# Design review: a minibinder against YtrA

The target is the HTH-type transcriptional repressor YtrA from Clostridium.

Target sequence: MFLRIDLESEEPIYLQIRNEVIKGIAKGEIVEGDELPSVRALAEEIGVNMHTVNKSYALLKEDGYVRMDRRKGAVISFSLDDSNRKFRRNMEKDMELMVAQCINRGISEEEAKKNIEELFKKFNS

Starting binder sequence: DEERPPDEDELRRLEEVYTSYRDDEGRRVRIYRYLSRDGDNRYLDILIIFRDPDDRESRFRLRIKLR

Predicted complex (target, then binder):
């Protein structure tokens, strides 16, 4: 498992951690059963408070990518059924605004579709 | 552009520069830290190796951009 964190980024650290795990799963680099470091250990290594890492792990659990195990700590474990409905509603809303931005900025439907196609290829490689 | 994680031979060379302890879950933890460079970018690379109570080993790699 390999996470890339940029402390100088405008993106909050807890989102960077969450998003790197999600992308790693999509690439097949992070698999079910993989164990995460303790909140304390990861917080110390990144140089953030434990609340920041706790927030990342809590979001991953809520999204259905992580479960908490008494002996192993946080473990990659998929439970997506309950979260899929919420994700699909949010995806439709976010896509509507993205399409509106594309229209206002003169980005064609063809270009937008090509960008999405390239992103899917990125993760299947 | 592409950064690869340390292989086993590189880890062996880093073996004498690490921290070892037990975490809150009782796992034995070893942490290796090294500086790396890619063009003008500098990184702190961290490898966390931990062994759960069932004697399974896990590896967690972290790259922190320093600039």
């Amino acid at each position: 498992m390999f996470l890339r964190i940029d402390l100088e980024s405008e993106e909050p650290i807890y989102l960077q951690i969450r998003n790197e795990v999600i992308k790693g799963i999509a690439k097949g680099e992070i698999v079910e059963g993989d164990e995460l470091p303790s909140v304390r250990a990861l917080a110390e290594e990144i140089g953030v408070n434990m609340h920041t890492v706790n927030k990342s792990y809590a979001l991953l659990k809520e999204d259905g990518y992580v479960r908490m195990d008494r002996r192993k700590g946080a473990v990659i474990s998929f439970s997506l059924d309950d979260s899929n409905r919420k994700f699909r509603r949010n995806m439709e809303k976010d896509m509507e605004l993205m399409v509106a931005q594309c229209i206002n900025r003169g980005i064609s439907e063809e270009e937008a579709k090509k960008n999405i196609e390239e992103l899917f290829k990125k993760f299947n490689s | 552009d592409e950064e690869r994680p340390p292989d086993e031979d590189e880890l062996r060379r880093l073996e004498e520069v690490y921290t070892s302890y037990r975490d809150d879950e009782g796992r034995r933890v070893r942490i290796y830290r090294y500086l790396s460079r890619d063009g003008d970018n500098r990184y702190l690379d961290i490898l966390i190796i931990f062994r759960d109570p069932d004697d399974r080993e896990s590896r967690f790699r972290l790259r922190i951009k320093l600039r």

Every structure and outcome here reflects how a prediction model sees the interface, and none is a laboratory measurement.

## The sheet face and the neighbouring loop

Trial 1 combines F50G, D52N and F60V, and is inferior by the score to the starting design, which remains the incumbent. In that design, binder Phe50 rests against target Glu35, Leu36 and Pro37, while binder Phe60 reaches target Met1, Leu3, Leu36, Pro37 and Leu42. Neutralizing binder Asp52 should ease repulsion from target Glu35, but both aromatic rings go at the same time, and the variant cannot be placed reliably. Lost nonpolar surface is a plausible cause, though no single edit can be blamed.

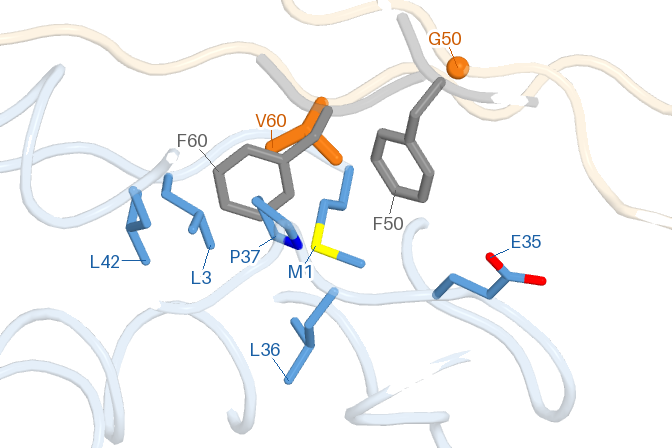
F60V and F50G beside target Met1, Leu3, Glu35, Leu36, Pro37 and Leu42, with old side chains gray, new ones orange and target residues blue. The close-ups each come from a single predicted structure, whose polar contacts are dashed; some don't hold up in repeat predictions, and the text doesn't count them.

Trial 2, I46K, is about level with the incumbent and is not kept. Binder Ile46, on strand 3, touches target Glu45. Lysine retains that contact and adds a salt bridge and a hydrogen bond to the glutamate's backbone. Binder Glu25 also meets target Arg71, but binder Ile48 leaves target Pro37, so the gains may be offset by lost packing.

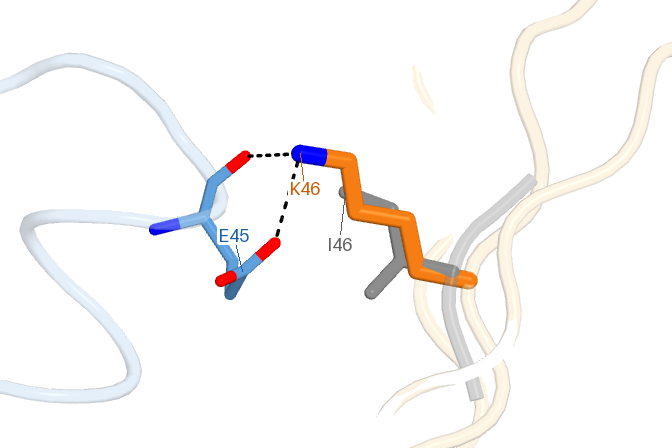
I46K beside target Glu45.

Trial 3 makes the loop edit D24N, which proves inferior by the score. Binder Asp24 forms a salt bridge with target Arg40, and with asparagine the binding arrangement becomes uncertain. Since the two side chains are nearly the same shape, the negative charge is probably what matters.

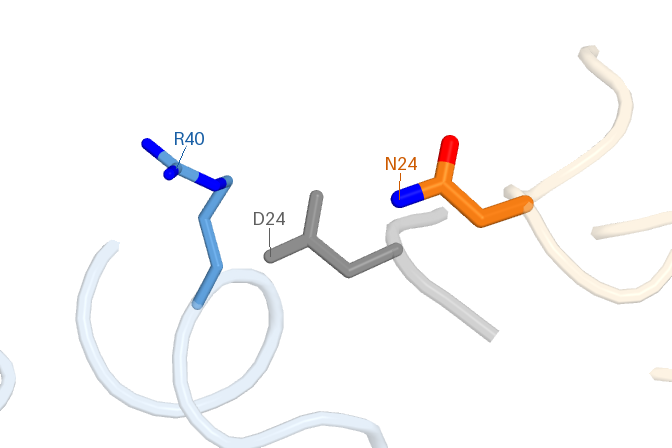
D24N beside target Arg40.

With R27Q, trial 4 is also inferior. Binder Arg27 extends from strand 2 to pair with target Glu35 and hydrogen-bond to the backbone of target Leu36 and Lys72. The variant yields no dependable complex, presumably because a shorter, neutral glutamine can neither supply the charge nor span these separate stretches of the target.

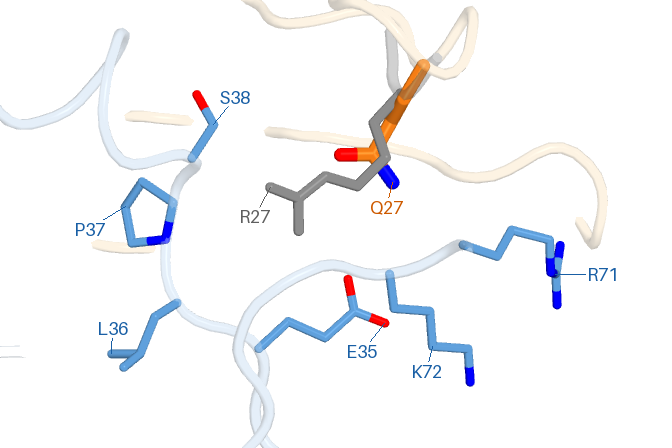
R27Q among target Glu35, Leu36, Pro37, Ser38, Arg71 and Lys72.

## The strand pairing and its flanks

Trial 5 introduces K65R, and the result is superior by the score, becoming the incumbent. Binder Lys65, on strand 4, shares a backbone hydrogen bond with target Ile5 and lies against target Asp6. Arginine keeps both interactions, forms a salt bridge with that aspartate and extends the backbone pairing to target Leu7. Nearby, binder Arg67 gains a hydrogen bond to the same leucine's backbone, and binder Ile64 meets target Ile46. As the charge is unchanged, the reach and broad tip of arginine seem to secure this end of the strand.

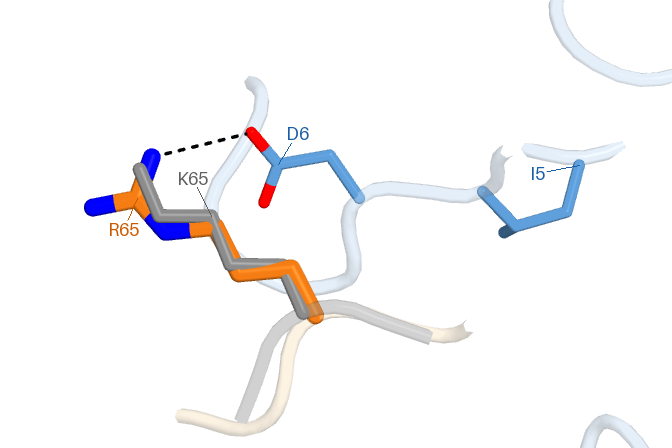
K65R beside target Ile5 and Asp6.

Trial 6 pairs R61M with R67E and is far inferior by the score. Binder Arg61 pairs through its backbone with target Met1 and Leu3 and leans on target Phe2, while binder Arg67 lies along target Leu7 and Glu8. The model finds no convincing placement for the variant. A glutamate near target Glu8 could be repelled, and methionine changes the contact with target Phe2, but the effects cannot be separated.

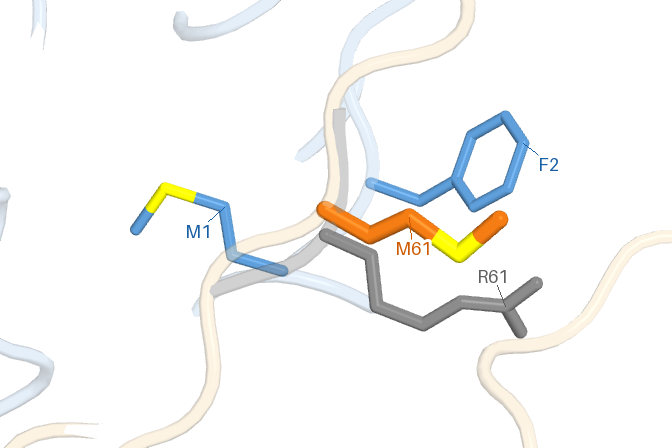
R61M beside target Met1 and Phe2.

In trial 7, F60G and R61N together give a far inferior design, with no trustworthy docking. Glycine removes the binder side chain that reaches from target Met1 to Pro37, and asparagine offers target Phe2 less surface than arginine does. Both are also poor strand formers, so the backbone pairing itself may suffer.

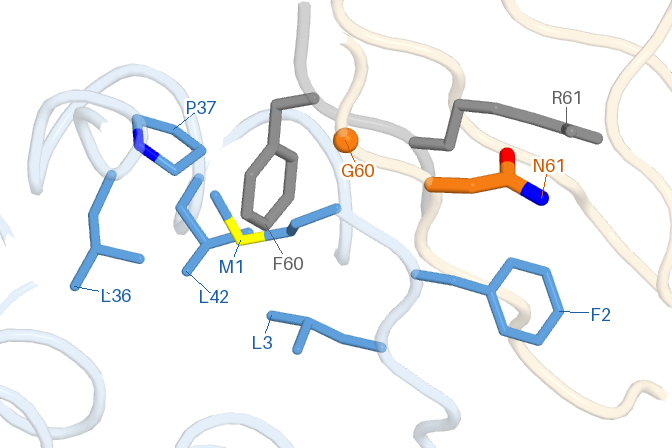
F60G and R61N with target Met1, Phe2, Leu3, Leu36, Pro37 and Leu42.

Trial 8 applies D24F, I46H and F60I, and by the score it is far inferior. The edits remove the charge that pairs with target Arg40, put an imidazole by target Glu45 and replace the ring near target Pro37 with a branched chain. The resulting complex is too uncertain to read. Trial 3 makes the loss of binder Asp24 a reasonable suspect, without clearing the other edits.

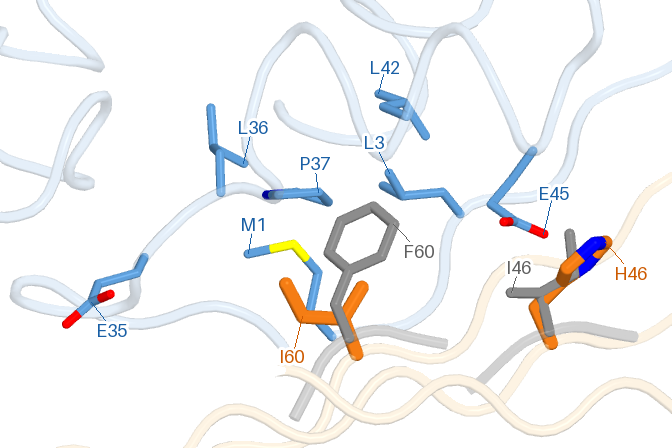
F60I and I46H with target Met1, Leu3, Glu35, Leu36, Pro37, Leu42 and Glu45.

## Around target Phe2 and Pro37

Trial 9, R4F, leaves the score essentially unchanged, so the incumbent stays. Binder Arg4, in the N-terminal loop, only grazes target Phe2, whereas phenylalanine settles against it. Binder Glu25 picks up target Lys72, and binder Arg67 loses its hydrogen bond to target Leu7. An added contact from a probably mobile tail may be worth little.

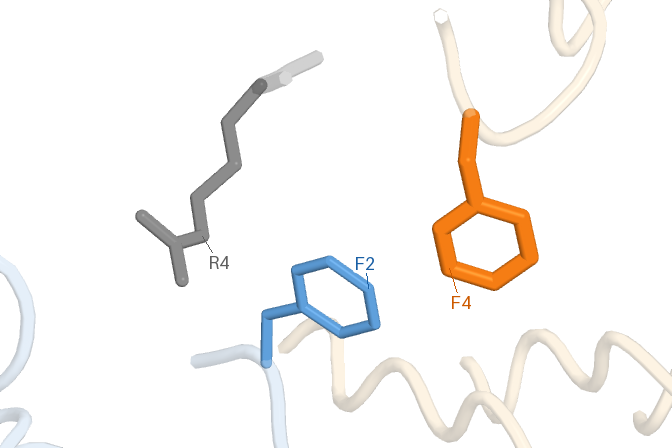
R4F beside target Phe2, with the old binder superimposed on the new pose.

Trial 10 makes I48V and comes out far inferior by the score. Binder Ile48, on strand 3, sits against target Pro37, and with valine the model no longer settles on a binding mode. Valine retains the branching and strand preference but is one carbon smaller, which suggests that reach toward the proline matters greatly.

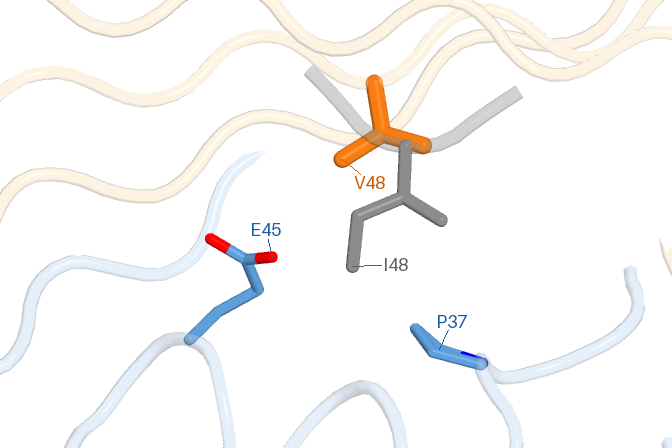
I48V beside target Pro37 and Glu45.

F50L, in trial 11, is likewise far inferior. Binder Phe50 covers target Glu35, Leu36 and Pro37, but the leucine variant has no reliable placement for comparison. Hydrophobicity alone appears insufficient here, and the forked end of leucine may fit this surface poorly.

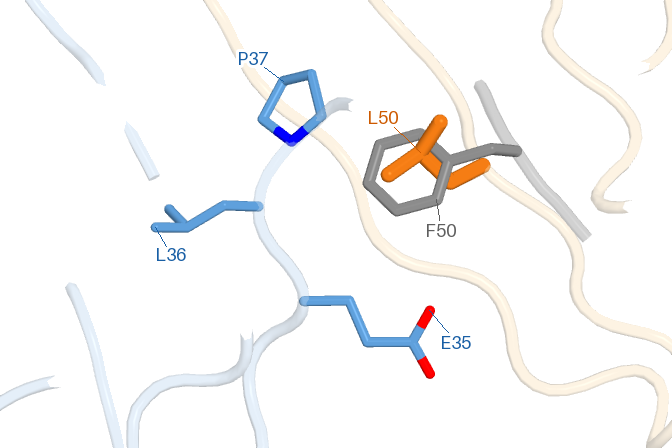
F50L beside target Glu35, Leu36 and Pro37.

Trial 12 tests R61K, which is inferior by the score. Lysine preserves the positive charge beside target Phe2 and could in principle make the same backbone bonds to target Met1 and Leu3, yet the predicted complex becomes doubtful. Arginine's flat guanidinium group, which can lie against an aromatic ring, may be what is missing.

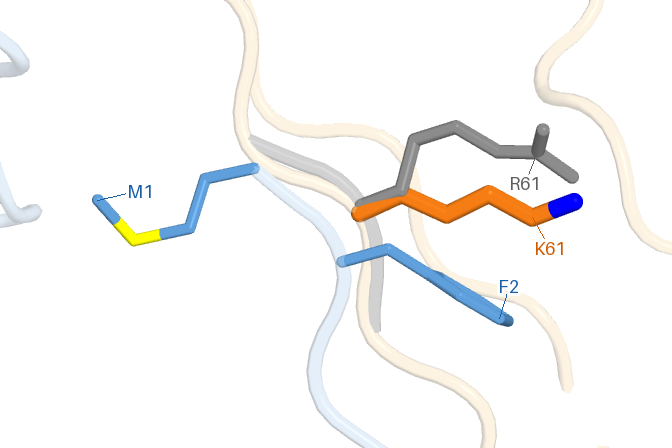
R61K beside target Met1 and Phe2.

Trial 13 tries R61I, and this too is inferior. Isoleucine favors strands and offers target Phe2 a nonpolar neighbour, but again no clear binding arrangement emerges. Together with the lysine result, this suggests that neither charge nor strand preference alone replaces binder Arg61.

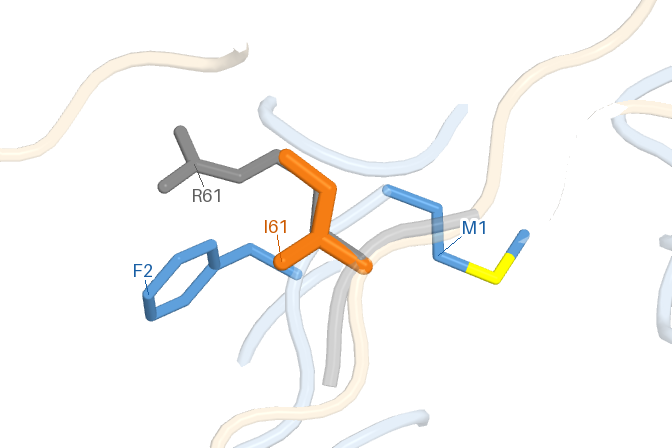
R61I beside target Met1 and Phe2.

Trial 14 makes F60V alone, and the design is superior by the score and takes over as incumbent. Valine keeps the contacts with target Met1 and Pro37 while giving up target Leu3, Leu36 and Leu42, and binder Asp52 now rests against target Glu35. The contacts do not readily explain the gain; a compact, strand-favoring residue may let the sheet seat more comfortably. The same edit appears in trial 1, so that result probably reflects its companion edits or the different background.

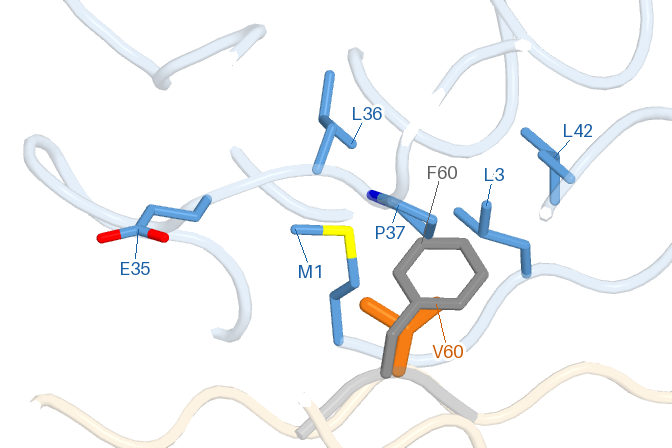
F60V among target Met1, Leu3, Glu35, Leu36, Pro37 and Leu42.

In trial 15, E3W roughly ties with the incumbent and is dropped. Binder Glu3 makes only glancing contact with target Phe2 and Arg4, while tryptophan lies against that phenylalanine. As in trial 9, an aromatic residue on the binder's tail finds target Phe2 without a clear predicted benefit.

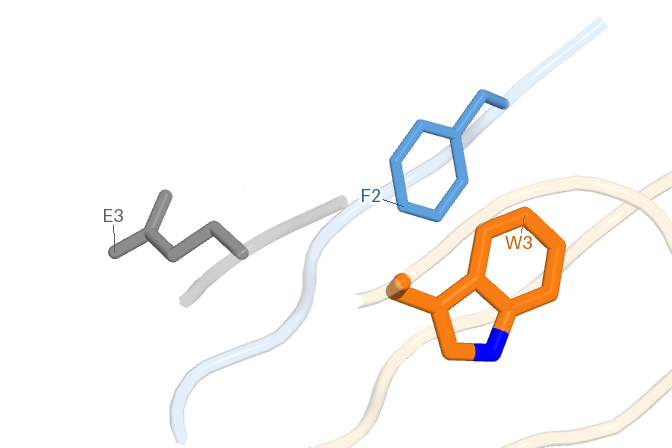
E3W beside target Phe2, with the old binder superimposed on the new pose.

## The target's loops and the helix at Glu45

Trial 16 joins E25Y with R63L; the pair is superior by the score, and both are carried forward. Binder Glu25 touches target Gly73, and tyrosine keeps that contact while also reaching target Ser38. On strand 4, binder Leu63 preserves the arginine's contact with target Phe2 and its backbone bonds to target Leu3 and Ile5. The tyrosine may help by bridging two target loops, or the leucine by suiting its aromatic neighbour, but neither is tested alone.

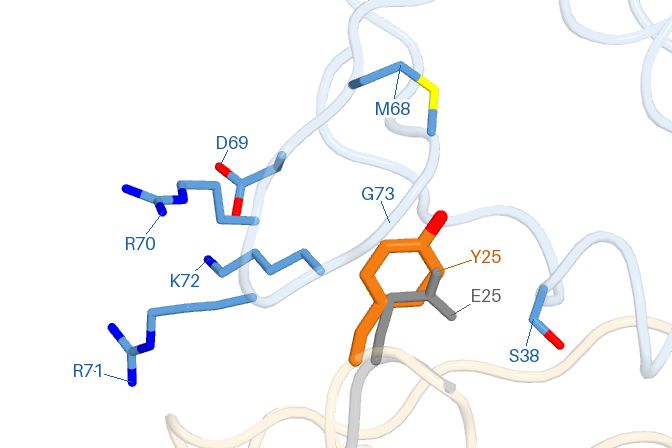
E25Y with target Ser38 and the stretch from Met68 to Gly73.

Trial 17 brings E2D, E15A and F50M, giving a superior design that becomes the incumbent. Binder positions 2, in the tail, and 15, in the helix, make no lasting contact with the target before or after. Binder Met50 keeps target Leu36 and Pro37 but releases target Glu35, which binder Ser58 now touches, and binder Asp23 leaves target Ser38. Flexible, unbranched methionine may fit where leucine does not, although neighbouring position 60 has also changed since trial 11. Alanine could also steady the helix, so the credit remains unassigned.

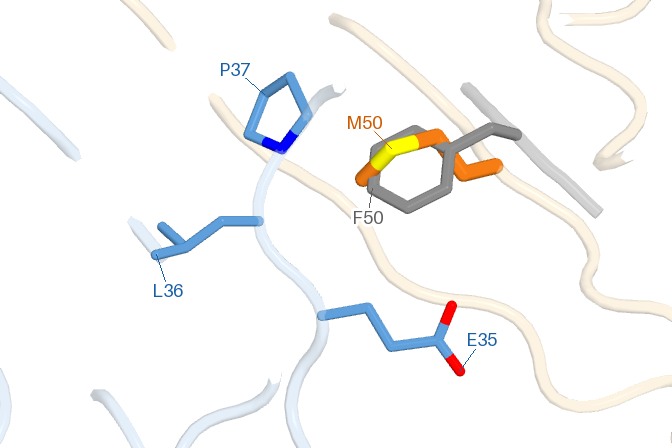
F50M beside target Glu35, Leu36 and Pro37.

Trial 18 combines D9E and I46R, and is far inferior by the score. Binder position 9, in the helix, has no stable target contact either way. Binder Arg46 adds a salt bridge to the existing contact with target Glu45, and binder Glu3 pairs with target Arg4. However, binder Asp24 loses its bridge to target Arg40, and binder Arg27 and Asp52 no longer press against target Lys72 and Glu35, respectively. The new pairings may come with a shift that costs more valuable interactions, though neither edit is isolated.

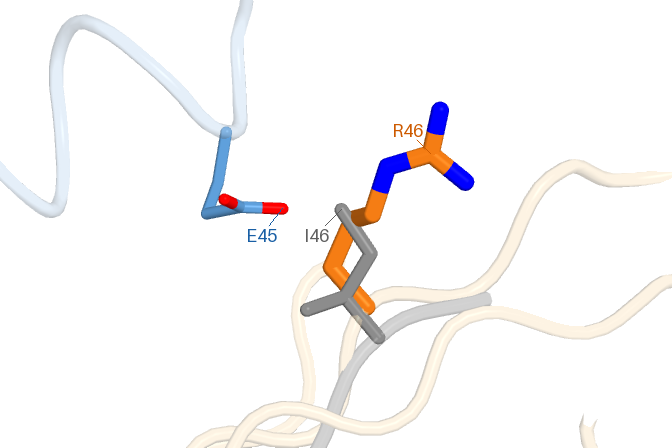
I46R beside target Glu45.

## The interface as a whole

The best design overall comes from trial 17 and is far superior by the score to the start, with a confidently predicted interface. It carries E2D, E15A, E25Y, F50M, F60V, R63L and K65R.

Final binder sequence: DDERPPDEDELRRLAEVYTSYRDDYGRRVRIYRYLSRDGDNRYLDILIIMRDPDDRESRVRLLIRLR

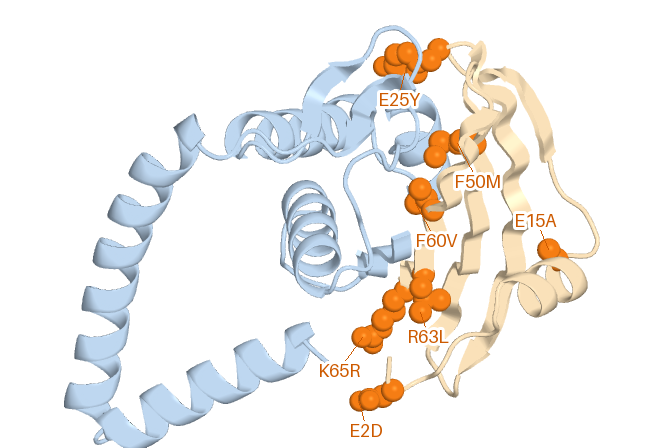
The final complex, with the target pale blue, the binder pale orange and side chains that differ from the start as orange spheres.

The predictions favor a binder whose strand 4, from Arg59 to Arg65, pairs with the backbone of target Met1 through Leu7. Along it they prefer arginine to lysine at both position 61, beside target Phe2, and position 65, near target Asp6 and Glu8. Binder Leu62, Leu63 and Ile64 provide nonpolar contacts in between.

Around target Pro37, they favor carefully fitted hydrophobic side chains: isoleucine at binder position 48, methionine or phenylalanine at 50, and valine over phenylalanine at 60. Beside this patch, they favor binder Asp24 opposite target Arg40 and binder Arg27 opposite target Glu35, with room for tyrosine at 25.

The edits to avoid, by these predictions, are neutralizing binder Asp24 or Arg27, shortening Ile48, placing leucine at 50 and replacing Arg61. Aromatics on the binder's tail and a positive charge at its position 46 add modelled contacts without improving the design, so any new contact should be weighed against those it displaces.